# Reading a DUF370 binder interface, replacement by replacement

The feature to look at first on this target is a tyrosine on a helix, with a run of isoleucine, leucine, methionine and valine around it. It gives a mostly greasy surface one polar group that a binder can reach. The target is a DUF370 domain-containing protein from an unclassified Desulfotomaculum, and the binder is a 91-residue minibinder.

Target: MLIHLGGDVAIPGKCIIMILNSNVEKSSIVKDYLAVVKEENFVHDLADEGSGRAFIITDRGVFISPVSSATLKKRSDSILESVFPKKQ

Starting binder: QDIDIDIPKKFAEKIARYLSEGPRGREVIAKIFPIESESELRLYELTIEFLVRLSSRNPNIRISSPEIQEILDKALEAWDEYKRRERRRRQ

Predicted complex (target, then binder):
Amino acid sequence: MLIHLGGDVAIPGKCIIMILNSNVEKSSIVKDYLAVVKEENFVHDLADEGSGRAFIITDRGVFISPVSSATLKKRSDSILESVFPKKQ
Amino acid sequence: QDIDIDIPKKFAEKIARYLSEGPRGREVIAKIFPIESESELRLYELTIEFLVRLSSRNPNIRISSPEIQEILDKALEAWDEYKRRERRRRQ
């Protein structure tokens, strides 16, 4: 089951560890974590120039997504709805 | 109110197990989480430390569901007790 993060990127839902709202950047603890994971090359920035709305922490890296945390949570919760995935 | 965290239940249960088992480190992480590479292990280390620091220092953190919050709260209480025991043994 793939979850779309934006920027034409999709990951398996089971890889998701944590979904954070972008407002968490106000916390110095969050800023420190993001700095370390960025320095160690775990960050995949899918958003344009500060347009990130959510951080998705996964076992494959930390994604900065232009999609809101509420939308991403809904996509993650709708795994049982995977029988209707095709829309071209 | 200020920080929203959404953690899948299966992952929250593994974090709680890690926090409640005592010794910290790569060895315990590798036992609990499905680690396939050094990068995954390092990322888990950073992420667990991050969650612990958030939970310990910020009362404004909201975990997405009461069930997941309860799991983590119990694990953090066990972790705090473990830290107190370690401090006494070293003295």
């Amino acid at each position: 089951m793939l979850i779309h993060l934006g920027g034409d990127v999709a990951i398996p839902g089971k890889c998701i560890i944590m979904i954070l709202n972008s407002n968490v950047e106000k916390s110095s603890i969050v800023k420190d974590y993001l700095a370390v994971v960025k320095e160690e090359n775990f960050v995949h920035d899918l958003a344009d120039e500060g347009s990130g709305r959510a951080f998705i922490i996964t076992d494959r890296g930390v994604f900065i997504s232009p999609v809101s945390s509420a939308t991403l949570k809904k996509r993650s919760d709708s795994i049982l709805e995977s029988v209707f995935p095709k829309k071209q | 109110q200020d920080i929203d965290i959404d953690i899948p239940k299966k992952f929250a249960e593994k974090i709680a197990r890690y926090l409640s088992e005592g010794p910290r480190g790569r060895e315990v992480i590798a036992k609990i989480f499905p680690i396939e590479s050094e990068s995954e292990l390092r990322l888990y280390e950073l992420t667990i430390e991050f969650l612990v620091r958030l939970s310990s220092r910020n009362p404004n953190i909201r975990i997405s569901s009461p069930e997941i919050q309860e799991i983590l709260d119990k694990a953090l209480e066990a972790w705090d007790e473990y830290k107190r025991r370690e401090r006494r043994r070293r003295q």

Everything below, structures and binding outcomes alike, was computed from modelled complexes; none of it was measured.

That tyrosine is the target's Y33. In the starting model, the binder's third helix did most of the work. Its F50 sat among the target's M18, L20, I29, V30, Y33 and I57, while T47 hydrogen-bonded to Y33. Nearby, the binder's R42 paired with the target's E40, and L43, Y44 and L46 covered the area around F42 and D59. The binder's first strand and the start of its first helix ran along I16, I17 and M18. Each trial below was compared with the reference, meaning the best design up to that point.

## Trial 1: P8->S and K9->R

Binder residue P8, in a loop, rested on the target's I16 and I17. Its neighbour K9, at the start of the first helix, had no steady contact. The predicted effect of the two replacements on binding was positive, so both were carried forward. In the new model, S8 made a backbone-to-backbone hydrogen bond with I17 and touched L80, R9 formed a salt bridge with E81, and the binder's D6 gained contact with F84. Arginine's positive charge plausibly suits E81, but the pair was tested together, so neither replacement can claim the gain.

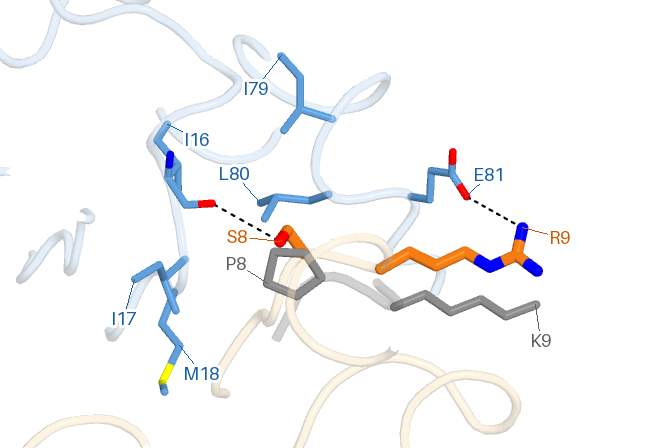
Close-up of P8->S and K9->R, with the old side chains in gray, the new ones in orange, and target residues including I16, I17, L80 and E81 in blue. Only one of the repeated predictions is pictured each time, with dashes for its possible hydrogen bonds; only those that persist from model to model count as bonds in the text.

## Trial 2: S8->T, R9->S, L46->R and S65->G

S8 held its backbone bond to I17 and R9 its salt bridge to E81. L46, on the third helix, lay against the target's V36 and F42, and S65, in a loop, only grazed E81, V83 and P85. This four-replacement binder was predicted to bind far more weakly than the reference, which stayed unchanged. The model gave no dependable placement, so there are no new contacts to read. A charged arginine in L46's greasy spot may well have hurt, but three other changes came with it.

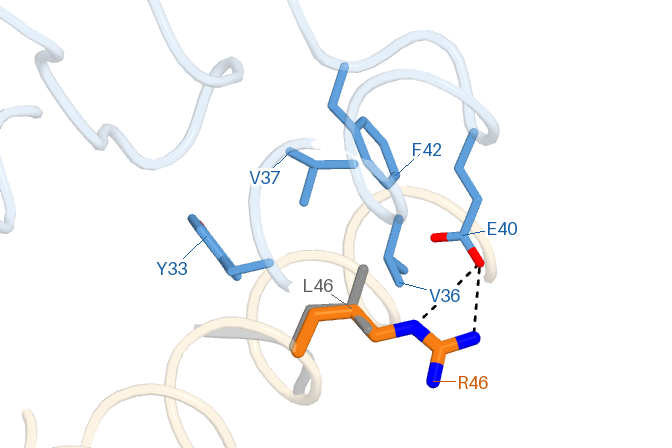
Close-up of L46->R, with the target's Y33, V36, V37, E40 and F42.

## Trial 3: R9->S and F50->D

R9 still paired with E81, and F50 still filled the pocket formed by M18, L20, I29, V30, Y33 and I57. Set against the reference, the R9->S, F50->D variant was predicted to be a much weaker binder of the target, and it was dropped. Again the model offered no trustworthy pose. The likely problem is that aspartate puts a small, charged group where a large nonpolar ring had been, although the loss of R9 could have contributed.

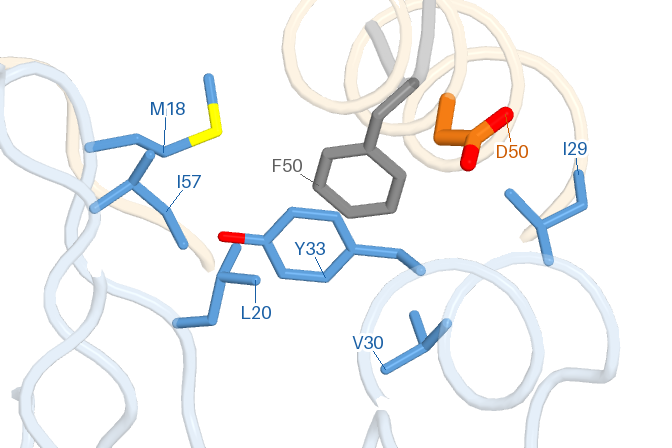
Close-up of F50->D, with the target's M18, L20, I29, V30, Y33 and I57.

## Trial 4: F11->D and E40->K

F11, on the binder's first helix, covered the target's I17. The binder's own E40, on the third helix, came only slightly near D59. With these two replacements, the complex was predicted to form less readily than the reference, so neither was kept. D11 had no steady contact, and K40 came no closer to D59 than the glutamate had. The whole pose also shifted: D6 lost its backbone bond with I19 and its contact with F84, and S8 lost its backbone bond with I17. A charged aspartate is probably a poor match for I17, though the two changes were not separated.

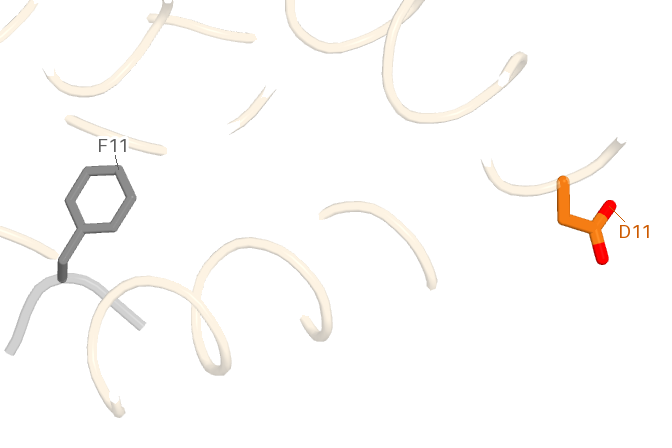
Close-up of F11->D, with the old binder laid onto the new pose and no target residue close enough to be drawn.

## Trial 5: Y44->R and R57->H

Y44, on the third helix, lay over the target's I17 and D59, while R57, near the end of that helix, rested on I29. This pair was predicted to worsen binding, and the reference stood. R44 kept only a faint touch on I17 and D59, H57 stayed on I29, and L43 lost its contact with D59. A positive charge near D59 sounds attractive, but it may not have made up for the aromatic surface lost against I17.

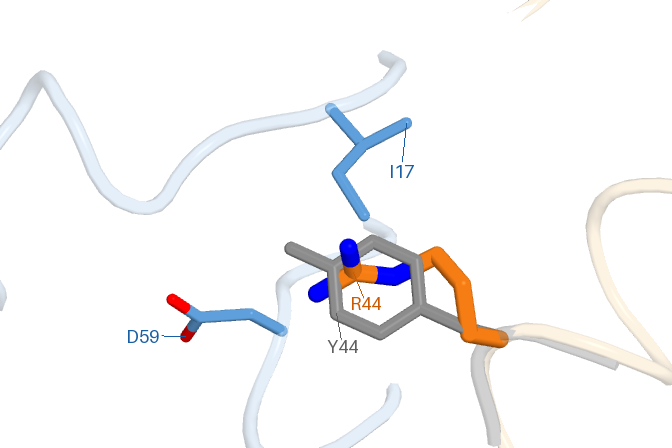
Close-up of Y44->R, with the target's I17 and D59.

## Trial 6: I3->Q and N58->E

I3, in the loop at the front of the binder, touched V24. N58, in the loop after the third helix, just reached S27. The predicted effect of this pair on binding was positive, and both replacements joined the reference. Q3 did no more than skim N21, but the neighbouring D4 now made a backbone-to-backbone hydrogen bond with N21 and touched V24. E58 hydrogen-bonded to S27. There were losses too: L46 let go of F42, and F50 of M18. The polar match between E58 and S27 is a reasonable part of the explanation, but the trial does not isolate it.

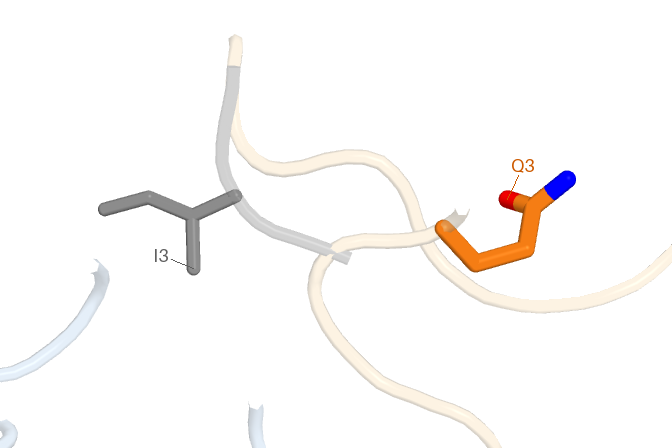
Close-up of I3->Q, with the old binder laid onto the new pose and no target residue close enough to be drawn.

## Trial 7: T47->N and I48->L

T47 supplied the hydrogen bond to the target's Y33, and I48, next along the helix, had no steady contact. The model predicted that this binder would bind more weakly than the reference, so it was set aside. Its contacts do not explain why. N47 kept the bond to Y33 and added contact with I57, and L48 still touched nothing steadily. Elsewhere, L43 reached R60, Y44 hydrogen-bonded to D59, and L46 regained F42.

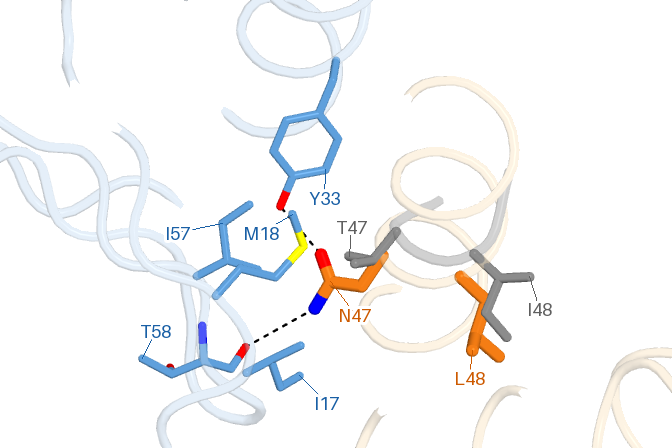
Close-up of T47->N and I48->L, with the target's I17, M18, Y33, I57 and T58.

## Trial 8: F11->L, S39->G, F50->H and R57->F

F11 covered I17, S39 sat at the edge of F42, and R57 lay on I29. F50 was packed among L20, I29, V30, Y33 and I57. Compared with the reference, this variant was predicted to be a far weaker binder, and none of it was carried forward. No reliable pose emerged. Histidine is aromatic but more polar than phenylalanine, which may make it a poor tenant for that pocket; with four changes at once, that remains a suspicion.

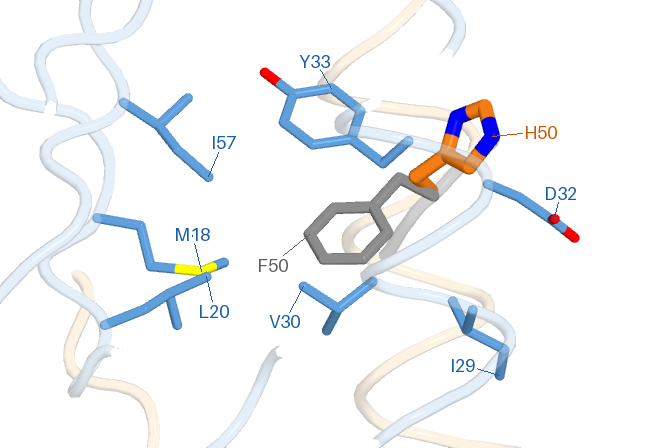
Close-up of F50->H, with the target's M18, L20, I29, V30, D32, Y33 and I57.

## Trial 9: L51->W and L54->E

These two leucines sit on the third helix, L51 against the target's M18 and L54 against I29. With both replaced, the complex was predicted to form much less readily, and the reference was kept. The model could not place the variant well enough to show new contacts. Tryptophan's bulk and glutamate's charge are both plausible culprits, and the trial cannot choose between them.

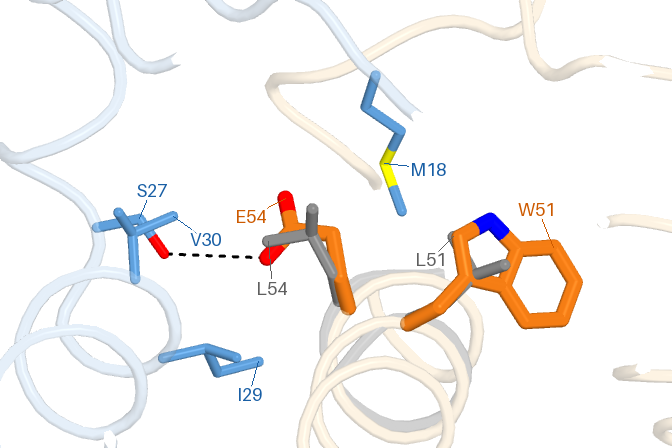
Close-up of L51->W and L54->E, with the target's M18, S27, I29 and V30.

## Trial 10: S8->E, R9->F, R42->I and R53->I

S8 kept its backbone bond with I17, but R9 no longer had a steady partner in the current reference. R42 touched F42 and formed a salt bridge with the target's E40, and R53 rested on I29. Together, these replacements were predicted to worsen binding severely, so all four were rejected. There was no usable pose, and nothing in the result says which change did the damage.

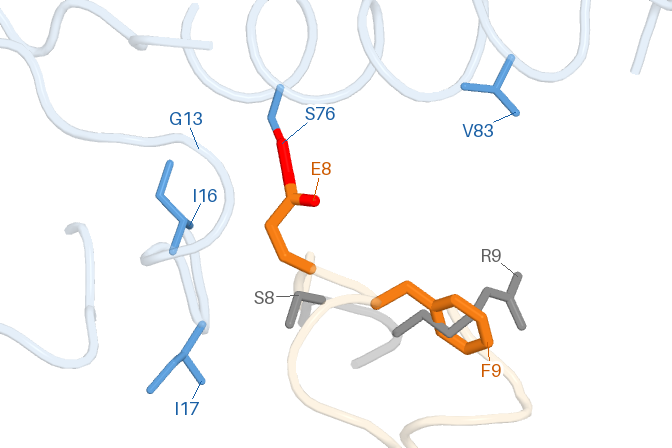
Close-up of S8->E and R9->F, with the target's G13, I16, I17, S76 and V83.

## Trial 11: I7->V, R42->V, R57->E and S65->D

I7, on the first strand, touched M18. R42 still had its salt bridge to E40 and its contact with F42, R57 lay on I29, and S65 had no steady contact. The predicted effect of this set on binding was positive, and all four replacements entered the reference. V7 stayed on M18, V42 kept F42 while giving up the salt bridge, E57 stayed on I29, and D65 touched nothing steadily. F50 regained M18, E58 reached I29, and I61 reached V24. Valine's nonpolar side chain plausibly suits F42, but the gain belongs to the set.

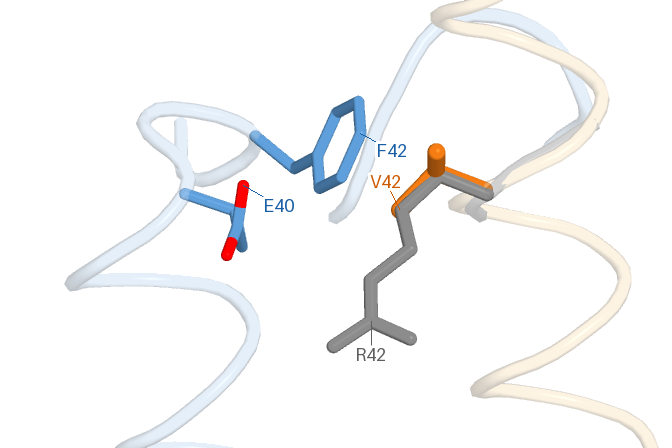
Close-up of R42->V, with the target's E40 and F42.

## Trial 12: F50->D, R53->K, E57->A and D65->E

F50 was back to touching all of M18, L20, I29, V30, Y33 and I57. R53 and E57 both lay on I29, and D65 was free of the target. This binder was predicted to bind far more weakly than the reference, which did not change. No dependable contacts could be read. As before, a charge in F50's greasy pocket is the likeliest trouble, without being proven by a mixed set.

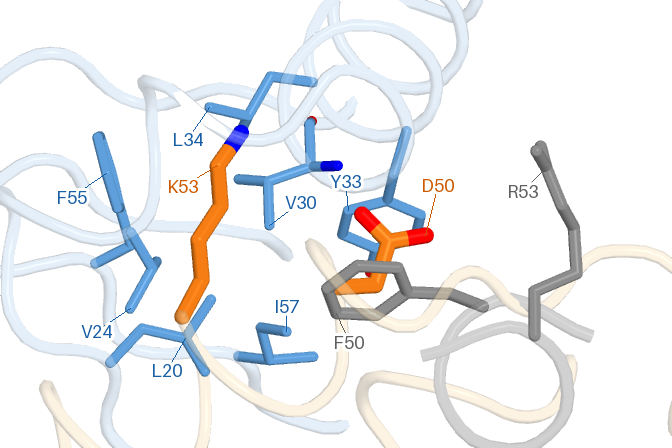
Close-up of F50->D and R53->K, with the variant laid onto the earlier design's pose and target residues including L20, V30, Y33 and I57.

## Trial 13: F11->Y and V42->I

F11 covered I17, and V42 covered F42. Against the reference, this variant was predicted to be an equivalent binder, so the reference was left as it was. Y11 touched I16 and I17 and added a hydrogen bond to D59, I42 stayed on F42, and L51 gained M18. Both new side chains kept the nonpolar contacts of the old ones, which may be why little changed.

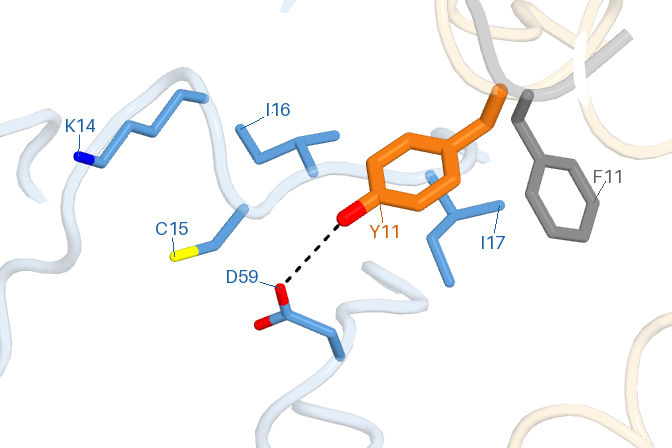
Close-up of F11->Y, with the target's K14, C15, I16, I17 and D59.

## Trial 14: D4->E, D6->V, S39->P and V42->R

D4 had its backbone bond to N21 and its contact with V24. D6, on the first strand, had a backbone bond to I19 and a salt bridge to K73. S39 brushed F42, and V42 covered it. With all four replaced, the complex was predicted to form about as readily as before, and none was adopted. E4 only skimmed N21. V6 kept the backbone bond and touched I19 and K73, P39 still brushed F42, and R42 restored the salt bridge to the target's E40. On the debit side, E58 lost I29, and the binder's E40 ended up near the like-charged D59. One salt bridge gained and one lost may roughly cancel.

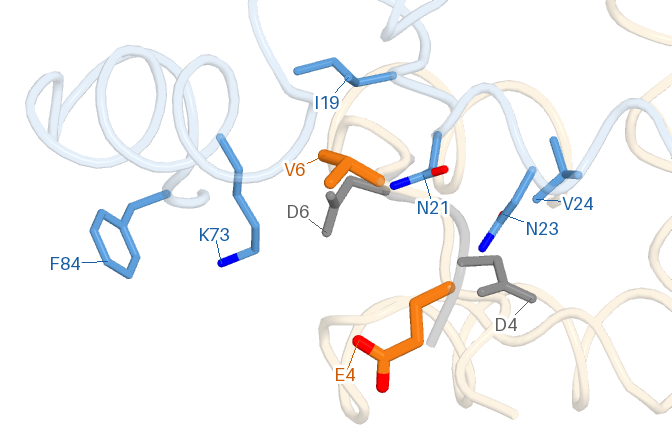
Close-up of D6->V and D4->E, with target residues including I19, N21, V24 and K73.

## Trial 15: Q1->N and D6->V

Q1, at the very start of the chain, had no steady contact, while D6 held I19 through its backbone and K73 through its charge. This pair was predicted to leave binding about where it was, and the reference stayed put. N1 remained free. V6 kept the backbone bond to I19, lost the salt bridge, and touched both I19 and K73. Nonpolar contact with I19 may have offset the missing charge pair.

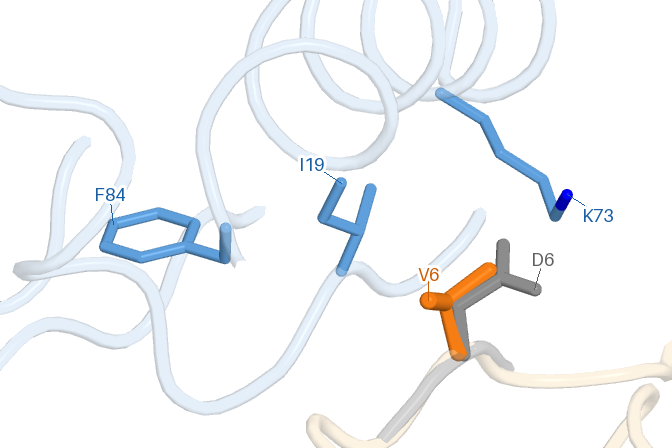
Close-up of D6->V, with the target's I19, K73 and F84.

## Trial 16: F11->I and F50->Y

F11 lay on I17, and F50 filled its usual pocket. The predicted effect of this pair on binding was strongly negative, and it was discarded. I11 still covered I17, but Y50 touched only I29, D32 and Y33, losing M18, L20, V30 and I57. I5 gained M18 and L54 gained V30, while S8 lost its backbone bond with I17 and I61 lost V24. Tyrosine's added polar hydroxyl probably fits this pocket badly.

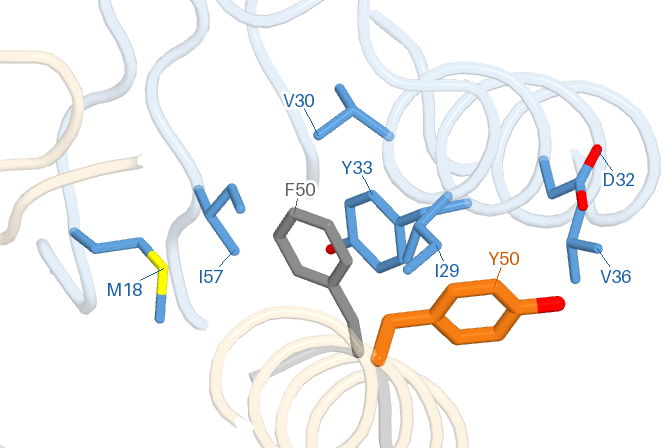
Close-up of F50->Y, with target residues including M18, I29, V30, D32, Y33 and I57.

## Trial 17: I15->A and S39->P

I15, on the first helix, had no steady target contact, and S39 only brushed F42. This binder was predicted to bind about as strongly as the reference, and neither replacement was taken up. A15 remained out of contact, while P39 settled more firmly on F42. The binder's E40 again came near D59 with the same charge, which may have offset that small gain.

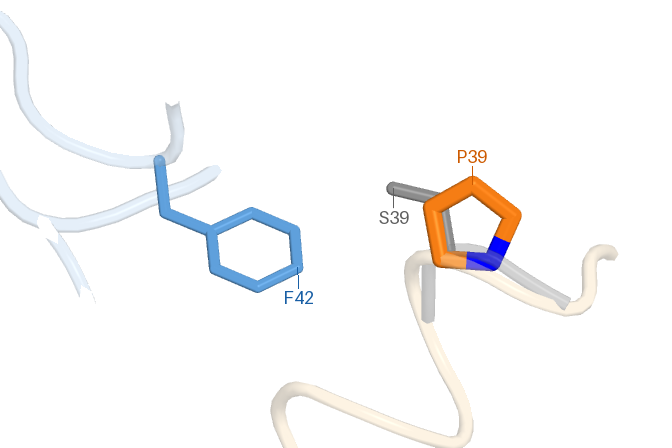
Close-up of S39->P, with the target's F42.

## The design that came out ahead

The overall best was the reference set in trial 11. It carries I3->Q, I7->V, P8->S, K9->R, R42->V, R57->E, N58->E and S65->D, and it was predicted to bind far better than the starting design.

Best design: QDQDIDVSRKFAEKIARYLSEGPRGREVIAKIFPIESESELVLYELTIEFLVRLSSEEPNIRISDPEIQEILDKALEAWDEYKRRERRRRQ

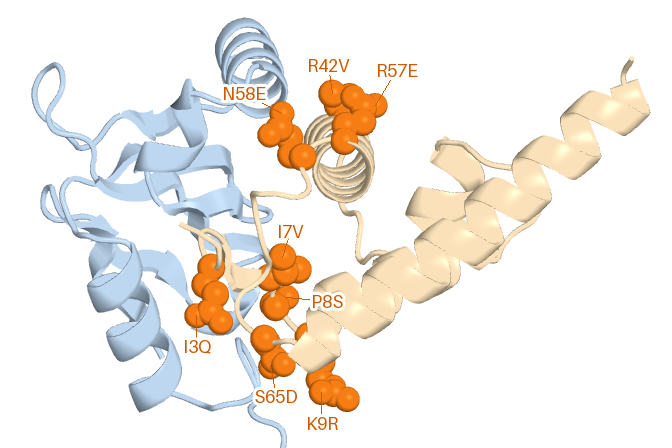
The whole final complex, with the target in pale blue, the binder in pale orange, and the side chains that differ from the start as orange spheres.

## What this target wants from a binder

The predictions favor a large, nonpolar aromatic ring at binder position 50, set among M18, L20, I29, V30, Y33 and I57. Aspartate, histidine and tyrosine all appeared there only in variants predicted to be far worse. Other changes came along each time, but the pattern is the most consistent one here.

Around that ring, they favor keeping leucine at 46, 51 and 54, since the sets that placed arginine, tryptophan or glutamate there did badly. Threonine at 47 is worth keeping for Y33, though the contacts do not say why asparagine did worse. At 11, keep an aromatic over I17: tyrosine was tolerated, while aspartate came with a loss. Tyrosine at 44 also looks better than arginine.

Position 42 is more forgiving. Valine, isoleucine and arginine all appeared in designs predicted to be about equally good, so contact with F42 seems to matter more than the salt bridge to E40. Position 6 accepted valine twice, with its backbone bond to I19 intact.

At the edges, polar residues fit: serine at 8, whose backbone bonds to I17, and glutamate at 58, facing S27. Both arrived alongside other changes, so treat them as good bets. Above all, avoid putting charge or extra polarity into the pocket beside Y33.